# Redesigning an antibody against a Pseudomonas tautomerase-like protein

The target's very first residue, its N-terminal methionine, lay within the site covered by the starting antibody. The target was a tautomerase-like protein from Pseudomonas, and the binder was an Fv, the paired variable domains of a heavy and a light chain.

Target sequence: MPTINIRSGFLGISEKKKIALKVARELKGHGLDPAHCMVIFSALDEDSVFSAGLSMPINHGDSKKSRVFFIRASIAASRDQFFRKDFATQLFNFFNAQFADVFFYLQYEDVFPESVFYSTGEALNNAAIKG

Starting antibody: VH: EVQLQQSGPGLVKPSQTLSLTCAISGDSNALSKHVWNWIRQSPSRGLEWLGRTDTRFGLDNDYAVSVKSRITINPDTSKNQFSLQLNSVTPEDTAVYYCARSGEPAGSWSGPVFLDVWGQGTMVTVSS VL: QAVVTQPASVSGSPGQSITISCTGTSSDIGGYNFVSWYQQHPGKAPKLIIYEVSKRPSGISYRFSGSKSGNTASLTISGLQAEDEANYYCSSFYRVLSFGGGTKVTVL

Predicted structure:
Amino acid sequence: MPTINIRSGFLGISEKKKIALKVARELKGHGLDPAHCMVIFSALDEDSVFSAGLSMPINHGDSKKSRVFFIRASIAASRDQFFRKDFATQLFNFFNAQFADVFFYLQYEDVFPESVFYSTGEALNNAAIKG
Amino acid sequence: EVQLQQSGPGLVKPSQTLSLTCAISGDSNALSKHVWNWIRQSPSRGLEWLGRTDTRFGLDNDYAVSVKSRITINPDTSKNQFSLQLNSVTPEDTAVYYCARSGEPAGSWSGPVFLDVWGQGTMVTVSS
Amino acid sequence: QAVVTQPASVSGSPGQSITISCTGTSSDIGGYNFVSWYQQHPGKAPKLIIYEVSKRPSGISYRFSGSKSGNTASLTISGLQAEDEANYYCSSFYRVLSFGGGTKVTVL
Repeated sequence: MPTINIRSGFLGISEKKKIALKVARELKGHGLDPAHCMVIFSALDEDSVFSAGLSMPINHGDSKKSRVFFIRASIAASRDQFFRKDFATQLFNFFNAQFADVFFYLQYEDVFPESVFYSTGEALNNAAIKG
Repeated sequence: EVQLQQSGPGLVKPSQTLSLTCAISGDSNALSKHVWNWIRQSPSRGLEWLGRTDTRFGLDNDYAVSVKSRITINPDTSKNQFSLQLNSVTPEDTAVYYCARSGEPAGSWSGPVFLDVWGQGTMVTVSS
Repeated sequence: QAVVTQPASVSGSPGQSITISCTGTSSDIGGYNFVSWYQQHPGKAPKLIIYEVSKRPSGISYRFSGSKSGNTASLTISGLQAEDEANYYCSSFYRVLSFGGGTKVTVL
């Protein structure tokens, strides 16, 4: 079950929906089921990120839109470099088209599907086996 | 136990719209539970996937590049059926058309990209 | 031209094993486990026999097995029987579902 954690400056609900749909479309394009994909948004306050000892601006002052996107994509460790490069590239192109002057950082976090458990309310499922 | 029954005209004139319907039986909620596909088959192009619809989410349909500008797939959950419209047909669109259900993937890191239940096929000829 | 390539025909005698290849690229067969195989008898709709490279749907004989190595997937039919005479299609997925050109299996 891919889980995409996005930490950023301000995003309105419309922007969050567009980002979540883009992620779902890209995972679906790689043959995954969108029912098993999640996007989690977390807001960063100003002065929450420092680089070279200096506070990194989180939002554009005039547009109040996020300048930064820190993405942690939890994916199956077995995913090859083609998936990793293509997924990262398509997300970068999307963010670069939708937001001005953006810092984009994406890191993969490898997980083993047999170590992932979830429930939709009926039974506990293992991500390596469905049904 | 899910079965697919196709209907629609077998002869369409060039430049007109091809319209086919796939009715689902054996589970009255099946349309809203699965991914549904249209495929066609001709001697010149073999099996050709045309597109899919998934009403479980607010995602757009996916369509094959070759027909993307002319195709629409319409799910109708109230009738437990889905339709194909292909505009501006030419003789090259002559084929047997199939509807199909995508099967359930084995795990949550797989996806519904295989076709486990097929309709009977509808021969559509595009000719004057 | 098909995105994935199959031989046009394969033949074998009853009781023997045959193998059908399906060759693509690292962006489809090589990069994913989304290879499927379909059997089609004349005048009939295709029937799923293998999904996710090597898995058999319920009701499919274990004489049918699938595998892949690199960018090539293979369908093996062991204990060949007259009823196995049909066309066989592989498929892969990246953005779109792609079918091979089909392989006619003849039982001698």

All structures and outcomes here were computed, so they are plausible predictions that no measurement has checked. Numbering runs sequentially along each chain. At each step, a script made replacements in the parent sequence, the best design so far, and only variants predicted to improve on it were carried forward.

Step 1. Light-chain Phe34Lys replaced a CDR-L1 ring that rested on target Gly31. The variant showed better predicted binding and became the parent sequence. The lysine made no lasting contact, but light-chain Tyr32 gave up a hydrogen bond to target His30 and settled against target Ser78 and Arg79. The benefit may have come from this rearrangement.

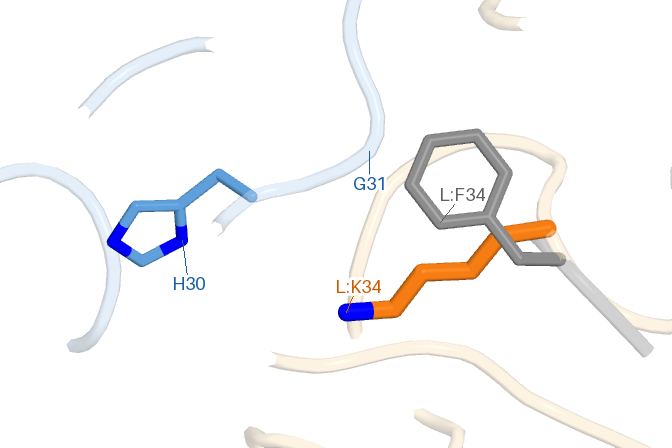
Light-chain Phe34Lys beside target His30 and Gly31, with the old side chain gray, the new one orange and the target's residues blue. In every panel, a dashed line is a polar contact in that particular model; the text counts only contacts that most of the models share.

Step 2. Heavy-chain Arg52Ser/Ser108Pro/Trp109Asn/Pro112Val altered CDR-H2 and CDR-H3. Arg52 had touched target Lys28, Ser108 target Met1, His36 and Ala127, and Pro112 target Asp33. Trp109 had filled a target pocket that included Met1, Pro2, Ile75, Ala76 and Val111. With these replacements in place, the target was predicted to be engaged far worse than by the parent sequence. Asn109 made hydrogen bonds but packed only against target Ala76, so the emptied hydrophobic pocket was a likely contributor.

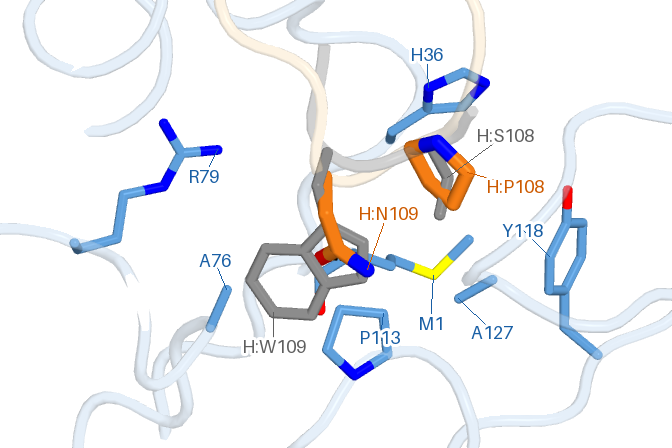
Heavy-chain Ser108Pro/Trp109Asn with target Met1, His36, Ala76 and Arg79.

Step 3. Heavy-chain Val113Thr came with light-chain Tyr32Lys. The valine had touched target Gly31, and the tyrosine target Ser78 and Arg79. The computed verdict was a greatly impaired binder. Threonine preserved the valine's contact, whereas lysine only grazed target Asp80. Trading an aromatic ring for a positive charge near the target's arginine was plausibly the larger problem.

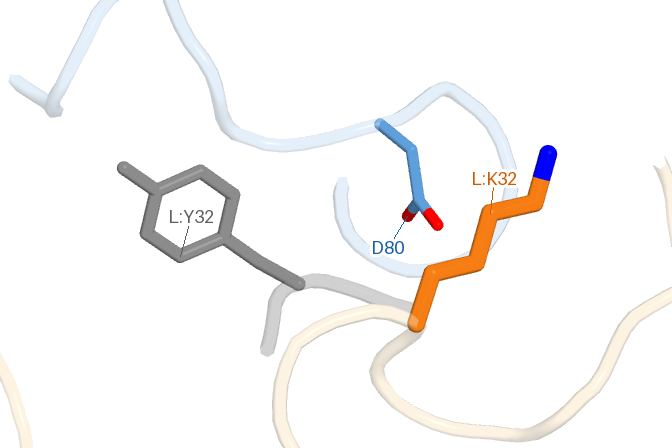
Light-chain Tyr32Lys near target Asp80, with the old binder laid onto the new pose.

Step 4. Heavy-chain Arg52Trp/Arg56His/Phe57Leu changed residues that met target Lys28, Asp33 and the Pro34–Ala35 pair, respectively. Light-chain Arg95Leu replaced a CDR-L3 residue salt-bridged to target Glu26 and Asp86. The prediction was that these replacements would severely compromise binding. The variant could not be placed reliably on the target, leaving its contacts unknown. Removing arginines that had paired with acidic residues may have been costly.

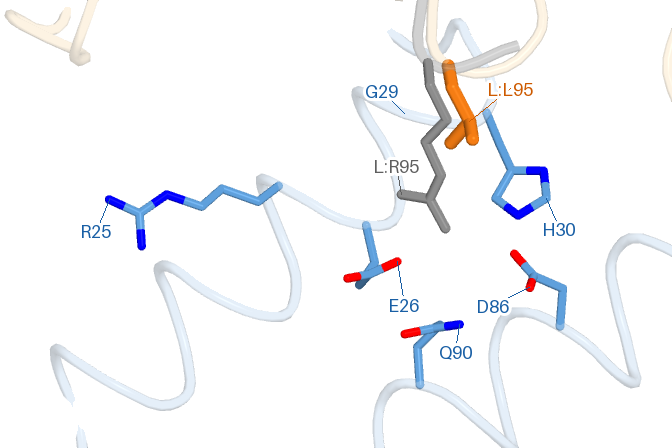
Light-chain Arg95Leu, laid onto the parent's pose, near target Glu26, Gly29 and Asp86.

Step 5. Heavy-chain Arg52Trp and light-chain Arg95His replaced the arginine beside target Lys28 and the one bridging target Glu26 and Asp86. The variant was predicted to bind far less strongly. Tryptophan still lay against target Lys28, and histidine kept a backbone hydrogen bond with target Gly29, but both salt bridges vanished. Histidine is shorter and mostly neutral, which probably mattered, although the tryptophan could have shared the blame.

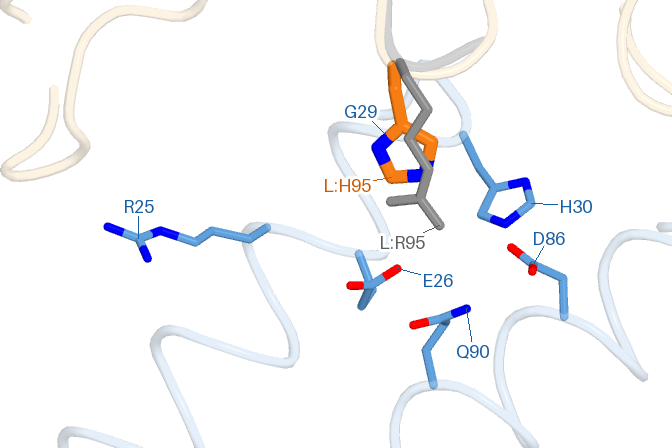
Light-chain Arg95His with target Glu26, Gly29 and Asp86.

Step 6. Heavy-chain Asp60Ser replaced the salt-bridge partner of target Arg25. Light-chain Tyr94Ser replaced a residue that lay against target His30 and Phe82 and hydrogen-bonded to target Asp86. Together they made a much looser binder in the model. The salt bridge disappeared, and light-chain Ser94 merely brushed target Gly29. Serine apparently lacked the charge for one job and the bulk for the other.

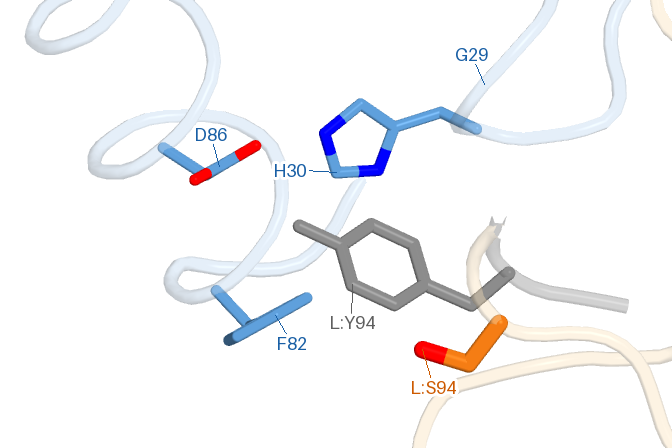
Light-chain Tyr94Ser with target Gly29, His30, Phe82 and Asp86.

Step 7. Heavy-chain Phe57Val/Gly107Ser changed a CDR-H2 ring resting on target Pro34 and Ala35 and a CDR-H3 glycine that skimmed target Ala127, Ala128 and Lys130. The variant showed better predicted binding, and both replacements were kept. Valine retained the ring's partners, and serine settled against target Ala128. Nearby, heavy-chain Leu59 gained contact with target Ala24 and Lys28, and heavy-chain Ser108 hydrogen-bonded to target Tyr118. Either loop, or both, may have seated better.

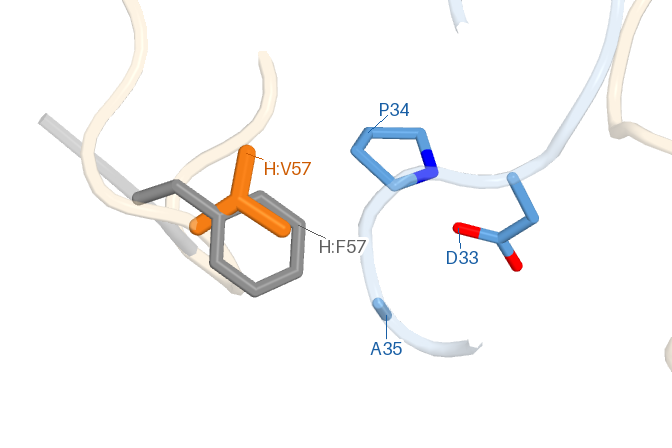
Heavy-chain Phe57Val with target Asp33, Pro34 and Ala35.

Step 8. Heavy-chain Leu59Pro/Ser107Asp replaced the leucine lying across target Ala24, Lys28 and Pro34 and the serine on target Ala128. With this pair in place, the modelled target was engaged far worse. Aspartate kept the serine's contact, but proline held none, and heavy-chain Val57 came away from target Pro34 and Ala35. Proline restricts the backbone and may have distorted CDR-H2.

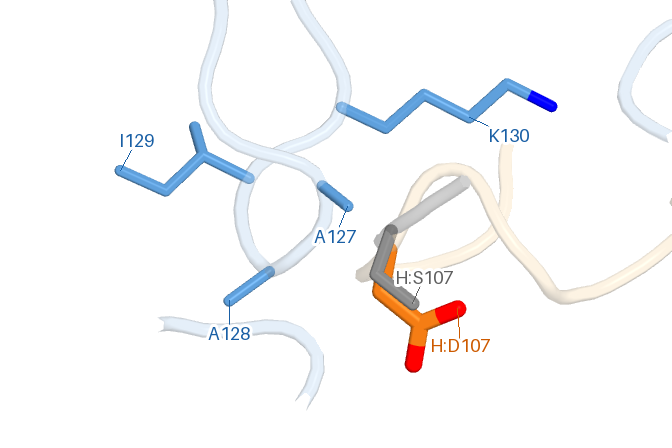
Heavy-chain Ser107Asp beside target Ala127 through Lys130.

Step 9. Heavy-chain Gly111Ser added a side chain where the CDR-H3 backbone hydrogen-bonded to that of target Gly31. The predicted verdict on this single replacement was a badly impaired binder. The bond survived, and serine added packing against target Gly31 and Leu32, but heavy-chain Ser107 and Ser108 lost their contacts with target Ala128 and Tyr118, respectively. The loop probably depended on glycine's small size or backbone freedom, and extra local contact did not compensate.

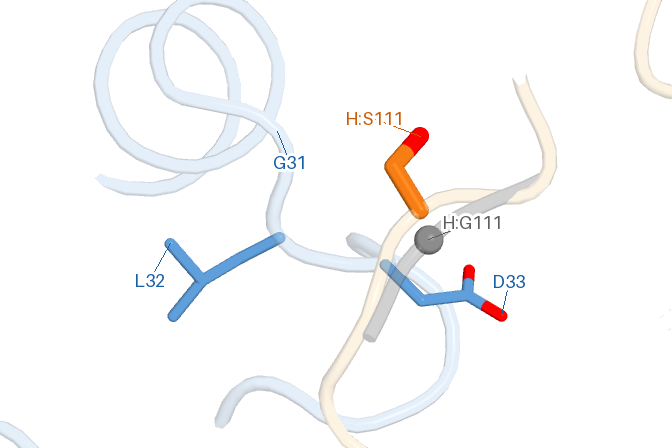
Heavy-chain Gly111Ser with target Gly31, Leu32 and Asp33.

Step 10. Heavy-chain Glu104Val/Ser110Tyr/Gly111Ala came with light-chain Tyr94His. Glu104 had lightly touched target Lys130, Ser110 and Gly111 had lain along the target's Gly31 loop, and Tyr94 had met target His30, Phe82 and Asp86. Binding was expected to be heavily compromised. Alanine pressed on target Gly31 and Leu32 as serine had, and heavy-chain Ser107 again left target Ala128. Histidine made only glancing contacts, so it and the alanine were both reasonable suspects.

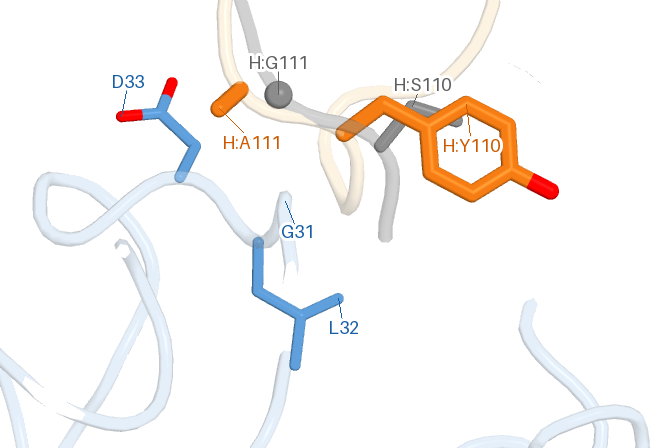
Heavy-chain Ser110Tyr/Gly111Ala with target Gly31, Leu32 and Asp33.

Step 11. Heavy-chain Pro105Lys/Trp109Leu replaced a proline resting on target Lys130 and the tryptophan in the pocket by target Met1. The variant was predicted to bind less strongly. Leucine kept a hydrogen bond from its backbone to target Arg79 but none of the pocket packing, while lysine scarcely reached target Lys130. The pocket seemed to need size as well as hydrophobicity, though the two like-charged lysines may also have hurt.

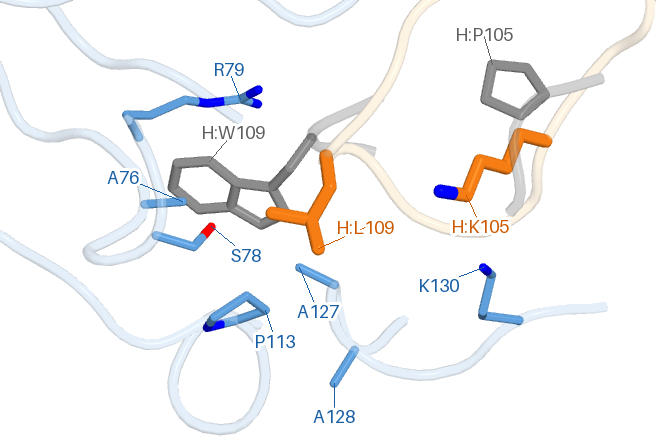
Heavy-chain Pro105Lys/Trp109Leu with target Ala76, Arg79, Pro113 and Lys130.

Step 12. Heavy-chain Ala106Leu enlarged a CDR-H3 residue whose backbone hydrogen-bonded to that of target Lys130. In the model, this made the binder neither tighter nor looser, and the parent sequence stayed. The bond persisted and leucine added no packing, suggesting that this position worked mainly through its backbone.

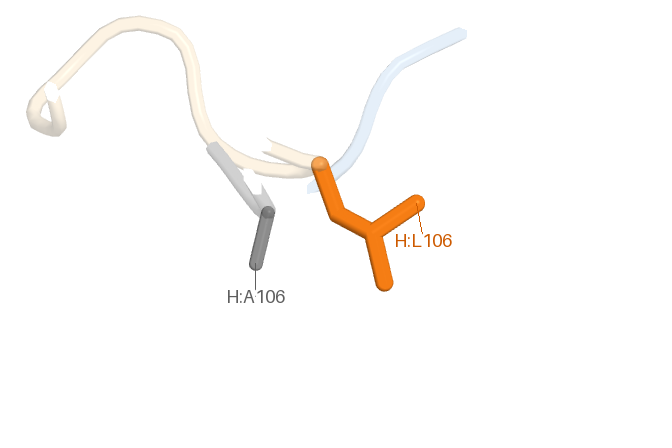
Heavy-chain Ala106Leu, with no target residue close enough to be drawn.

Step 13. Heavy-chain Asp60Glu/Pro112His came with light-chain Val53Thr/Val96Ser. By now Asp60 had only a hydrogen bond from its backbone to target Lys28, Pro112 rested on target Asp33, and neither valine had a steady contact. The variant showed better predicted binding, and all four replacements were carried forward. Glutamate formed a salt bridge with target Arg25, while histidine stayed on target Asp33. Heavy-chain Ser108 gained a hydrogen bond to target His36, and heavy-chain Trp109 one to the backbone of target Pro113. Glutamate's reach may have helped, but aspartate had made the same bridge earlier, and no replacement was tested alone.

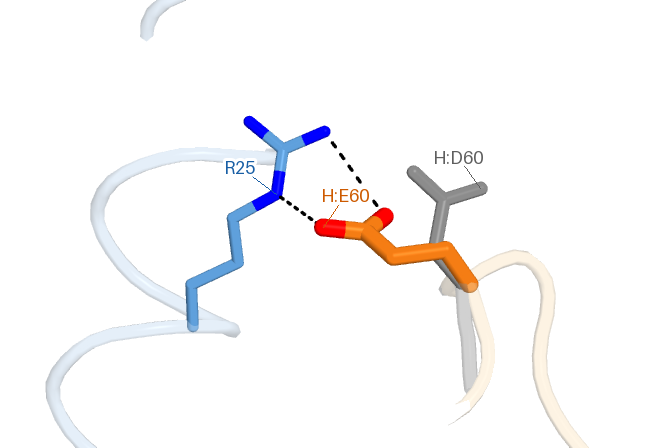
Heavy-chain Asp60Glu with target Arg25.

Step 14. Heavy-chain Leu31Ile/Val57Phe/Glu60Asp/Ser108Phe spanned all three of that chain's CDRs. Leu31 had no steady contact, Val57 met target Pro34 and Ala35, Glu60 met target Arg25 and Lys28, and Ser108 hydrogen-bonded to target Met1, His36, Tyr118 and Ala127. With these in place, predicted engagement was far worse. Asp60 kept the salt bridge but lost its bond to target Lys28, and Phe57 left target Pro34. Phe108 hydrogen-bonded only to target His36. A bulky ring probably suited that polar network poorly, though the CDR-H2 losses may also have counted.

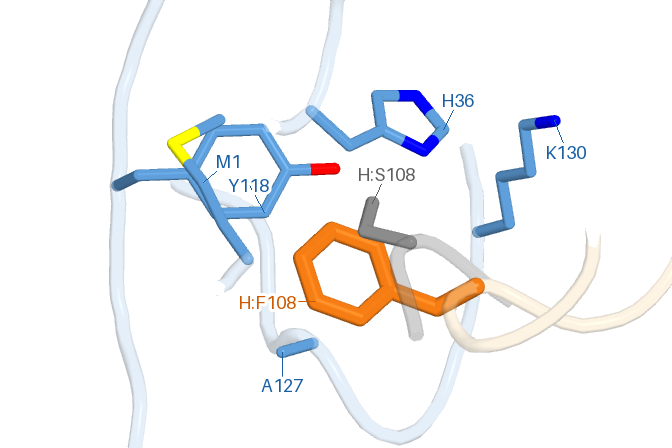
Heavy-chain Ser108Phe with target Met1, His36, Tyr118 and Ala127.

Step 15. Heavy-chain Ser108Trp/His112Asn changed the same serine and the histidine on target Asp33. Light-chain Ser26Gln/Tyr32Trp changed a serine near target Asp80 and Phe82 and the tyrosine on target Ser78 and Arg79. The variant was expected to bind far less strongly. Both new light-chain residues hydrogen-bonded to target Asp80, but heavy-chain Trp108 lost the backbone pairing with target Met1 and Ala127, and heavy-chain Ala106 and Trp109 also lost hydrogen bonds. Disturbance of CDR-H3 likely outweighed the gains.

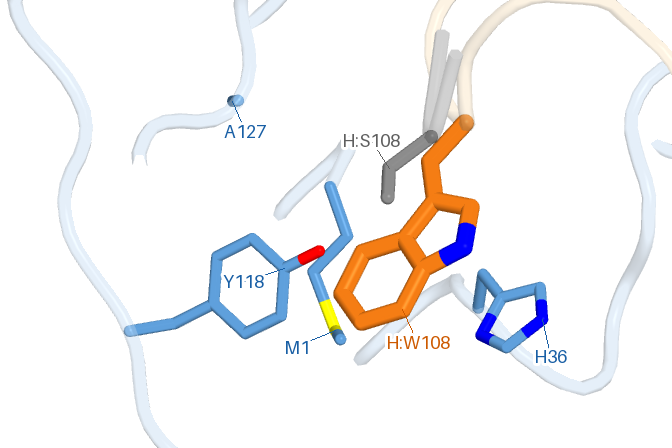
Heavy-chain Ser108Trp with target Met1, His36, Tyr118 and Ala127.

Step 16. Heavy-chain Leu59Val/Ser108Thr came with light-chain Ser26Asn/Arg95Tyr. Leu59 had covered target Ala24, Lys28 and Pro34, Ser108 had held its polar network, Ser26 had grazed target Asp80 and Phe82, and Arg95 had bridged target Glu26 and Asp86. The replacements made a far looser binder in the prediction. Asparagine gained packing on target Phe82, but valine only skimmed the surface, threonine touched just target His36, and tyrosine offered a hydrogen bond to target Glu26 in place of the salt bridges. Any of these losses could have contributed.

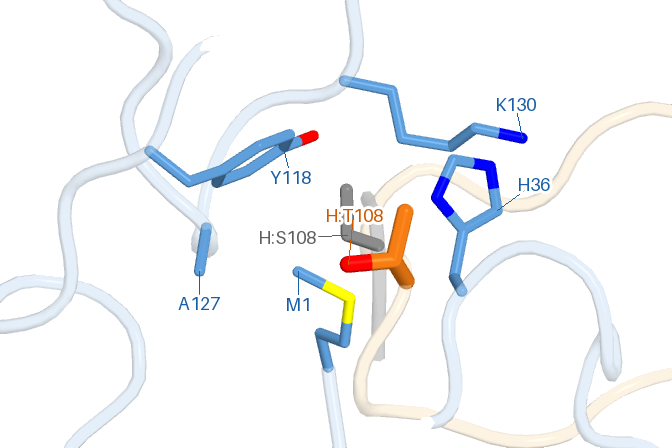
Heavy-chain Ser108Thr with target Met1, His36, Tyr118 and Ala127.

The best design came from step 13 and was predicted to bind far better than the starting antibody, with a confidently modelled interface. It carried heavy-chain Phe57Val/Asp60Glu/Gly107Ser/Pro112His and light-chain Phe34Lys/Val53Thr/Val96Ser.

Final antibody: VH: EVQLQQSGPGLVKPSQTLSLTCAISGDSNALSKHVWNWIRQSPSRGLEWLGRTDTRVGLENDYAVSVKSRITINPDTSKNQFSLQLNSVTPEDTAVYYCARSGEPASSWSGHVFLDVWGQGTMVTVSS VL: QAVVTQPASVSGSPGQSITISCTGTSSDIGGYNKVSWYQQHPGKAPKLIIYETSKRPSGISYRFSGSKSGNTASLTISGLQAEDEANYYCSSFYRSLSFGGGTKVTVL

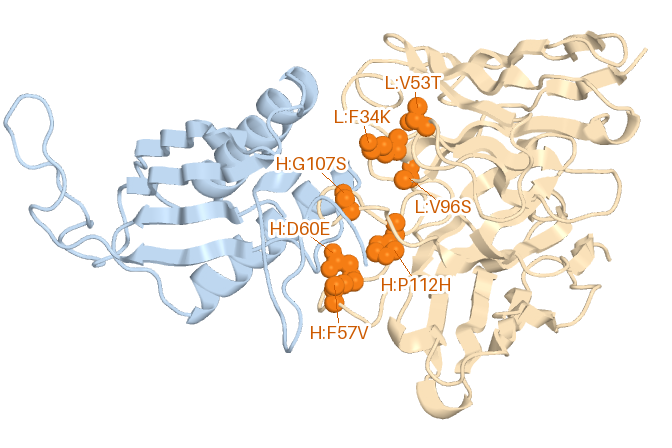
The whole final complex, with the target pale blue, the binder pale orange and the side chains that differ from the start as orange spheres.

Against this target, the predictions favor a heavy-chain CDR-H3 with a large aromatic, Trp109, in the hydrophobic pocket, a small hydrogen-bonding Ser108 beside it, and glycine at 111. In CDR-H2, they favor compact Val57 on target Pro34 and Ala35, a leucine at 59 reaching target Ala24 and Lys28, and an acid at 60 facing target Arg25. On the light chain, they favor tyrosines at 32 and 94, lysine over phenylalanine at 34, and Arg95 to pair with target Glu26 and Asp86.

The clearest predicted change to avoid is a side chain at heavy-chain 111. Evidence from combined replacements also argues against enlarging heavy-chain Ser108, shrinking heavy-chain Trp109 or Leu59, and removing the charge of light-chain Arg95, even when new contacts appear elsewhere.